# Mutational analysis of a minibinder designed against competence protein ComFB

Target, ComFB: MTKEGLVMQRVHNVMEDAVADLLQQQWRNLPAACHCDGCKADVYALTLNRLKPHYVRMPVGSMYVKAHLMTVQSRATILTALTESVKIISADPHH

Starting minibinder, 74 residues: SEEIFKALKKMSDKEAQKAISKFIKVMRKKAPKNKVARKLADHLESITSSGNFSDGLLRLIAEHIELLIEMANQ

Backbone model:
Amino acid sequence: MTKEGLVMQRVHNVMEDAVADLLQQQWRNLPAACHCDGCKADVYALTLNRLKPHYVRMPVGSMYVKAHLMTVQSRATILTALTESVKIISADPHH
Amino acid sequence: SEEIFKALKKMSDKEAQKAISKFIKVMRKKAPKNKVARKLADHLESITSSGNFSDGLLRLIAEHIELLIEMANQ
């Protein structure tokens, strides 16, 4: 629900953006058993569920906030989670 | 990480695997208590264990190496 009375209607998990960007950059390089769109989505979802979310209020463009979260530590954490997720999905694909 | 990828691509798979293994040992000693660096090093070791490196895998390896170096620099 996104009525004006709900202040949190503009809350967004910036990890969705950060993971999507790194996944897009690395997907073809990741050692997935299947590179179809379904497996990519499963890897994306599993990666998000395995990472701590980072919710922010979106006053203006979440991309600027995401850029500030792409420290070396954050990039390493996301890449590690992506590679773990690829192993899990590849061993038990849901398609 | 393009520079690292190009350097690894010039090596044979056996040479690259030995170089990566030595690099992993050095990185583990530099930051033994950093959980993220330790996990990244473990994943680098895992993805290089086959000893057969496609261009895609070399690019992934290069990204792992670059992140580990950056983390060692702080």

The site is mostly helical and spans two stretches of ComFB. One includes Q26, R28 and N29, with loop residues L30 and P31, and the other runs from V72 to K87. All structures and outcomes here are computed, and none is measured.

Each candidate is built from, and compared with, the incumbent, the best design so far. Mutations always refer to the binder. The first incumbent is the starting design, which cannot be placed reliably on the target.

## 1. G56→N

For G56→N, the direction of predicted binding is sharply upward. The asparagine, in binder helix 4, lies against target R28 and N29 and hydrogen-bonds to the R28 backbone. Replacing glycine may both steady the helix and supply a polar anchor. The mutation is kept.

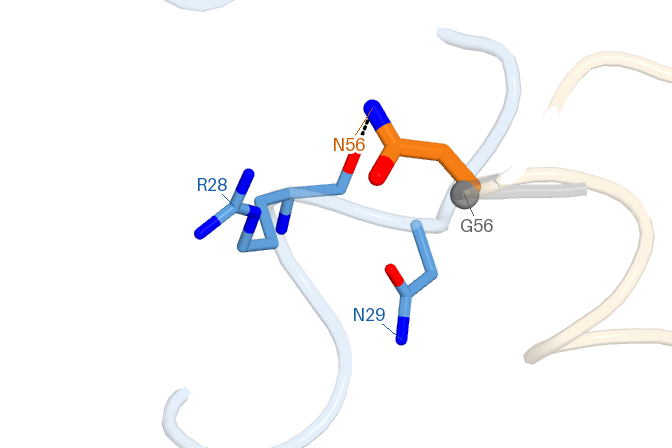
G56→N beside target R28 and N29, with the old side chain in gray, the new one in orange and target residues in blue. Here and below, any dashes link polar atoms that lie close in one sampled model; the text goes by what most predictions agree on, which may be fewer bonds.

## 2. H43→Q

Predicted binding with H43→Q improves. In helix 3, glutamine retains histidine's contacts with target T80 and T83, including a hydrogen bond to the T80 backbone, but gives up those with E84. Binder K39 also loses its salt bridge to target E84, and binder E63 leaves target L79. These losses do not explain the gain. Q43 is carried forward.

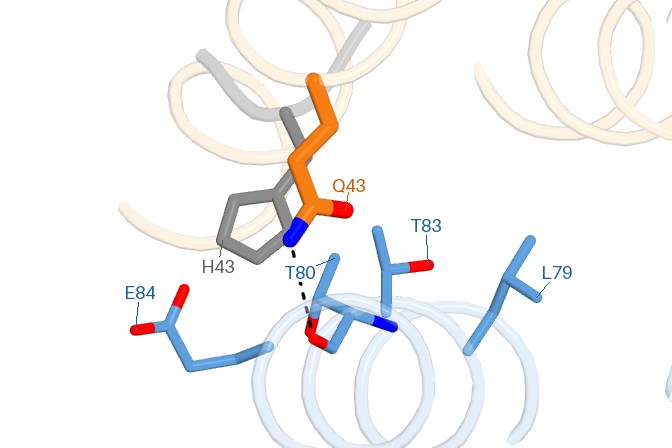
H43→Q with target L79, T80, T83 and E84.

## 3. L40→Y

L40→Y is predicted to give a much looser binder than the incumbent. This helix 3 side chain shifts from target T80 to A76 and L79, while binder V36 loses contact with target A76. The bulky ring may disturb the fit between the helices. L40 stays.

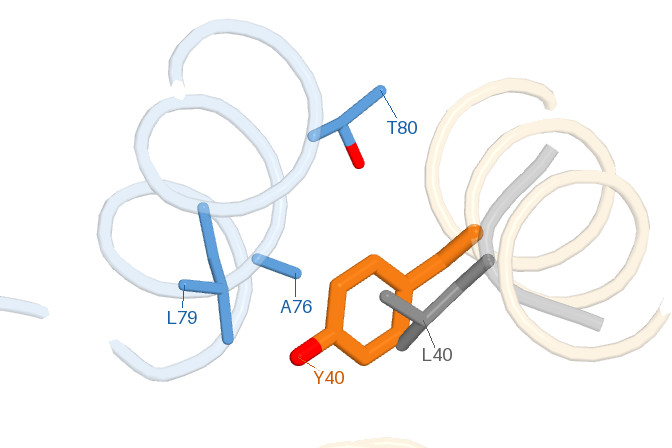
L40→Y with target A76, L79 and T80.

## 4. Q43→L

Q43→L sends predicted binding steeply downward. Leucine touches target T80, T83 and E84 but cannot make glutamine's hydrogen bond to the T80 backbone. New polar links, from binder K39 to target E84 and binder S46 to target K87, do not compensate. The position appears to prefer a polar side chain, and Q43 stays.

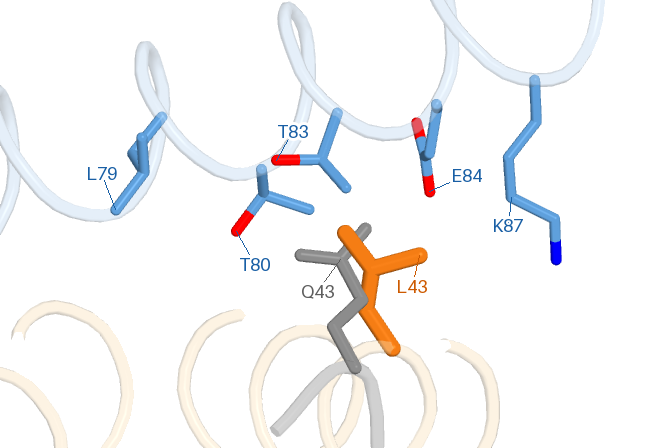
Q43→L with target L79, T80, T83, E84 and K87.

## 5. M71→L

Modelled binding with M71→L improves. Near the end of helix 4, leucine keeps methionine's contact with target V72 and exchanges A76 for Q73. Binder E63 regains target L79, while binder L40 slips from target T80. The less flexible leucine may seat the helix better, and it joins the incumbent.

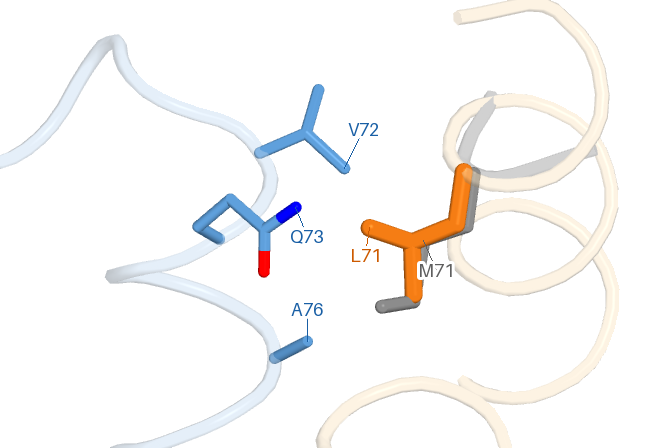
M71→L with target V72, Q73 and A76.

## 6. S46→D/N56→L/E70→W

S46→D/N56→L/E70→W is expected to loosen binding greatly, and no reliable complex emerges. In the incumbent, S46 grazes target K87, N56 hydrogen-bonds to the target R28 backbone, and E70 rests on target V72 and pairs with R75. Losing polar contacts at both ends of helix 4 may be responsible, but the effects cannot be separated. All three mutations are discarded.

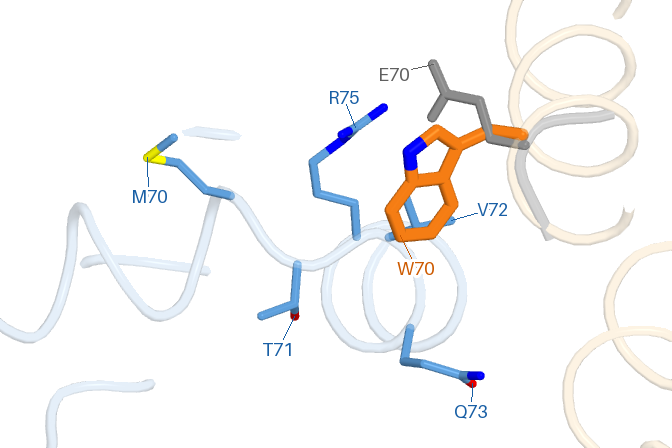
E70→W laid onto the earlier design's pose, near target V72, Q73 and R75.

## 7. E63→D

With E63→D, the computed direction is strongly downward. Glutamate in helix 4 lies against target L79, whereas aspartate hydrogen-bonds to target Q26 instead. The charge is unchanged, so shorter reach or aspartate's lower helix propensity may account for the loss. E63 is retained.

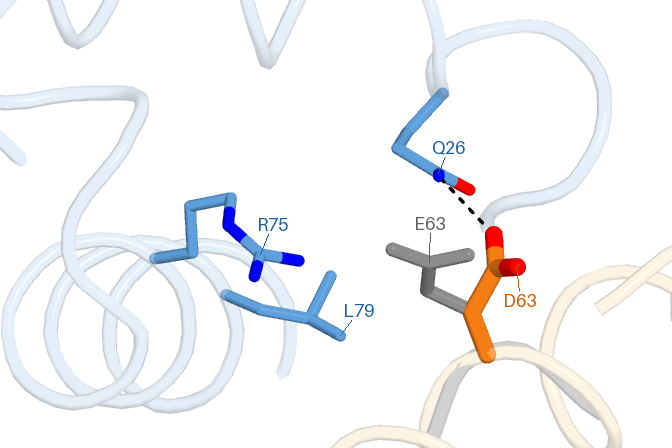
E63→D with target Q26, R75 and L79.

## 8. Q43→R

Predicted binding with Q43→R holds. Arginine preserves contact with target T80 and T83 and adds E84, but brings its positive charge near target K87, so benefit and cost may cancel. Binder L40 also replaces binder L67 against target A76. The incumbent keeps Q43.

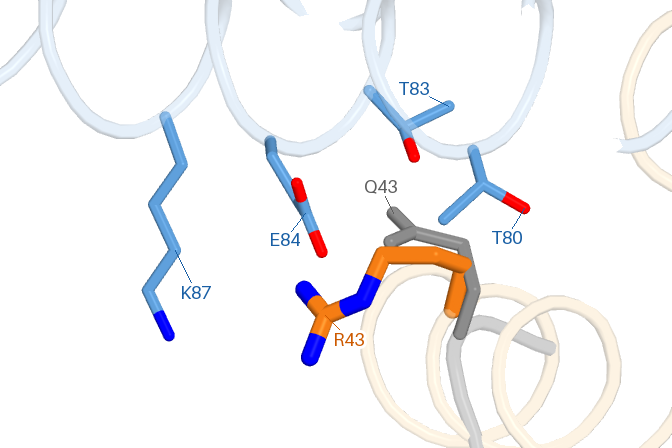
Q43→R with target T80, T83, E84 and K87.

## 9. R59→H

R59→H is predicted to make the binder neither tighter nor looser. Either side chain in helix 4 rests against target N29, suggesting that this contact needs neither arginine's length nor its charge. R59 remains.

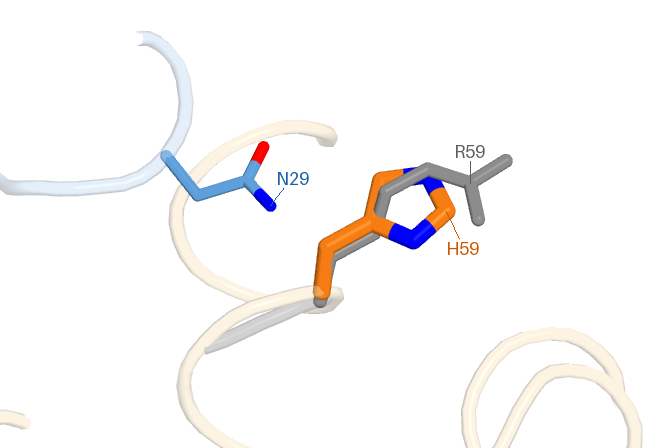
R59→H beside target N29.

## 10. A31→L/K39→R/H64→M

A31→L/K39→R/H64→M moves predicted binding upward. Binder position 31, in a loop, has no persistent target contact before or after. In helix 3, K39 only brushes target T80, whereas R39 lies against it and forms a salt bridge with target E84. In helix 4, H64 contacts target L79, while M64 merely skims L79 and T83.

Elsewhere, binder Q43, S46 and L57 gain contacts with target E84, K87 and P31, respectively, and binder R59 leaves target N29. No single mutation can be credited from this comparison, and all three are carried forward.

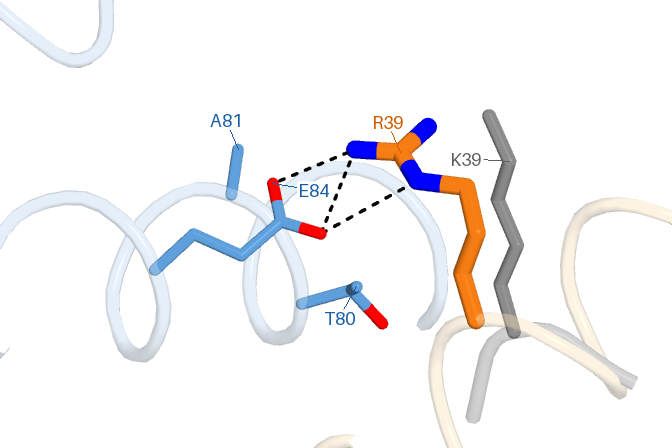
K39→R with target T80, A81 and E84.

## 11. E70→L

Computed binding with E70→L holds steady. Both side chains in helix 4 touch target V72, so a more hydrophobic partner for that valine seems to add nothing. E70 stays.

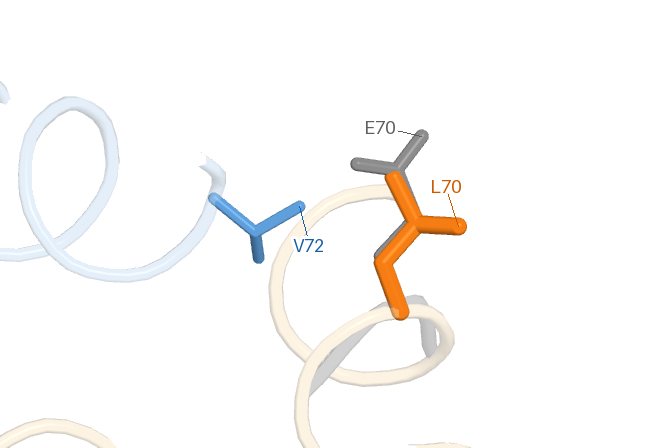
E70→L beside target V72.

## 12. R39→L/L40→R/N56→T

R39→L/L40→R/N56→T is predicted to give a far looser binder, with no dependable placement on ComFB. Leucine cannot keep the salt bridge from binder R39 to target E84. Arginine puts a charge where binder L40 lightly meets target A76 and T80. Threonine, β-branched and less suited to helices, replaces binder N56 against target R28 and N29. Any of these could contribute, and none is adopted.

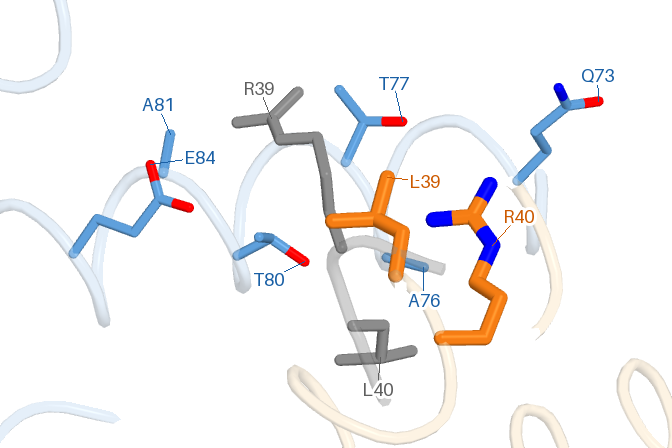
R39→L/L40→R with target Q73, A76, T77, T80, A81 and E84.

## 13. L60→E

For L60→E, predicted binding turns sharply downward, and the binder's placement becomes uncertain. In helix 4, L60 touches target N29, L30 and L79, bridging both stretches of the site. Burying a carboxylate between two leucines would probably cost its hydration with little in return. L60 is retained.

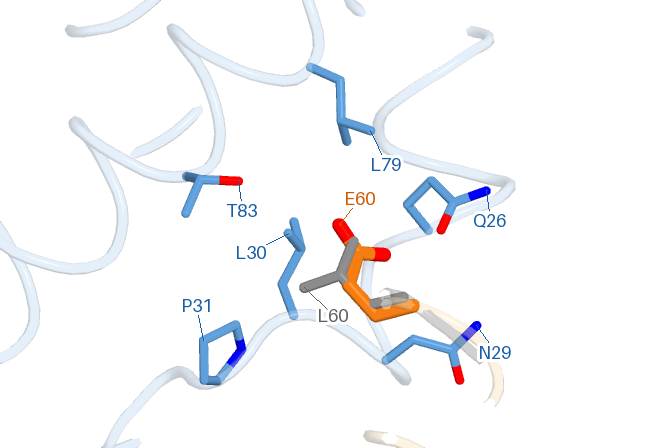
L60→E with target Q26, N29, L30, P31, L79 and T83.

## 14. S46→D

Modelled binding with S46→D is essentially unchanged. In helix 3, serine's hydrogen bond to target K87 becomes a salt bridge with added packing, perhaps offset by the cost of desolvating the charges. This hints that candidate 6 suffered from its other mutations, although the background differs. S46 stays.

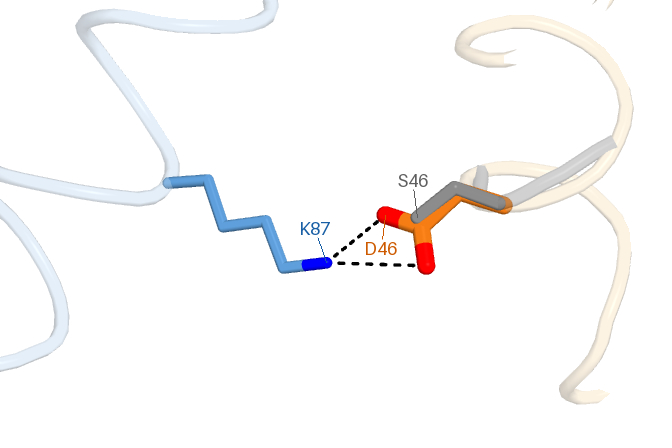
S46→D beside target K87.

## 15. R39→K

R39→K is expected to leave binding about as tight as the incumbent's. The restored lysine loses the salt bridge to target E84 and only grazes target T80, which binder Q43 now contacts. The bridge thus appears dispensable, and the gain in candidate 10 may owe more to A31→L, H64→M or both. The incumbent keeps R39.

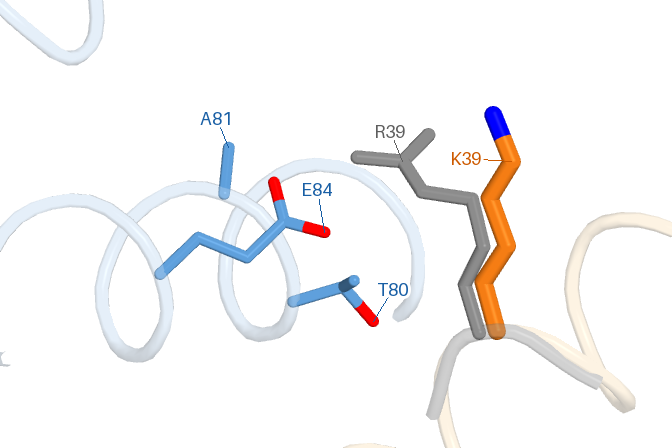
R39→K with target T80, A81 and E84.

## 16. N56→S

N56→S shifts predicted binding in neither direction. Serine keeps the contact with target N29 but loses R28, to which asparagine no longer hydrogen-bonds in this incumbent. A small polar side chain apparently suffices. N56 remains.

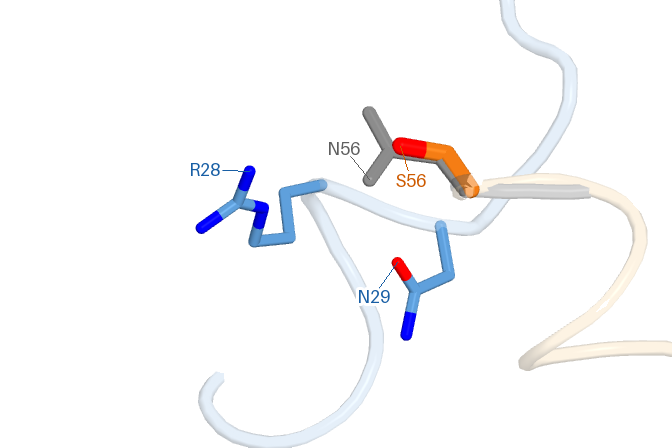
N56→S beside target R28 and N29.

## Final design and target preferences

The best design overall is candidate 10: SEEIFKALKKMSDKEAQKAISKFIKVMRKKLPKNKVARRLADQLESITSSGNFSDNLLRLIAEMIELLIELANQ

It carries A31→L/K39→R/H43→Q/G56→N/H64→M/M71→L, has a confidently modelled interface, and is predicted to bind far better than the starting design.

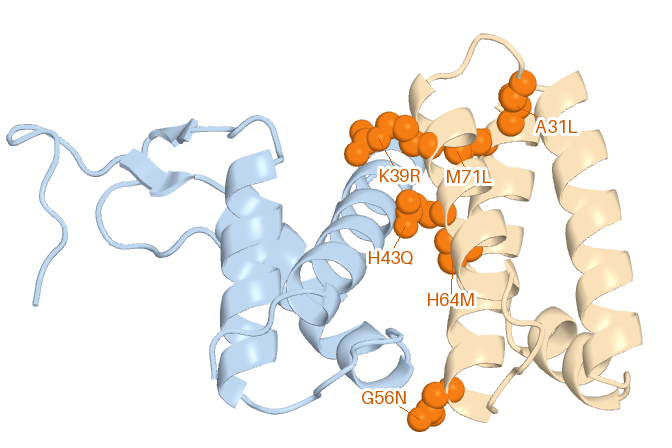
The final complex, with the target in pale blue, the binder in pale orange and side chains that differ from the start as orange spheres.

The predictions favor an interface carried by binder helices 3 and 4. Helix 4 supplies leucines: L60 against target L30 and L79, L57 against P31, L67 against R75 and L79, and L71 against V72. It also does best with a small polar residue, asparagine or serine, at 56 beside target N29, and with glutamate at 63, which ultimately pairs with target R75.

On helix 3, binder V36 and I47 meet target A76 and T83, respectively, though neither is varied. The predictions favor leucine over tyrosine at binder position 40 and a long polar side chain, glutamine or arginine, at 43. Binder positions 39, 46, 59 and 70 tolerate the single substitutions tried, and salt bridges to target E84 or K87 bring no clear predicted benefit by themselves. The binder choices to avoid are a negative charge at 60, a bulky ring at 40, leucine at 43, glycine at 56 and the shorter acid at 63.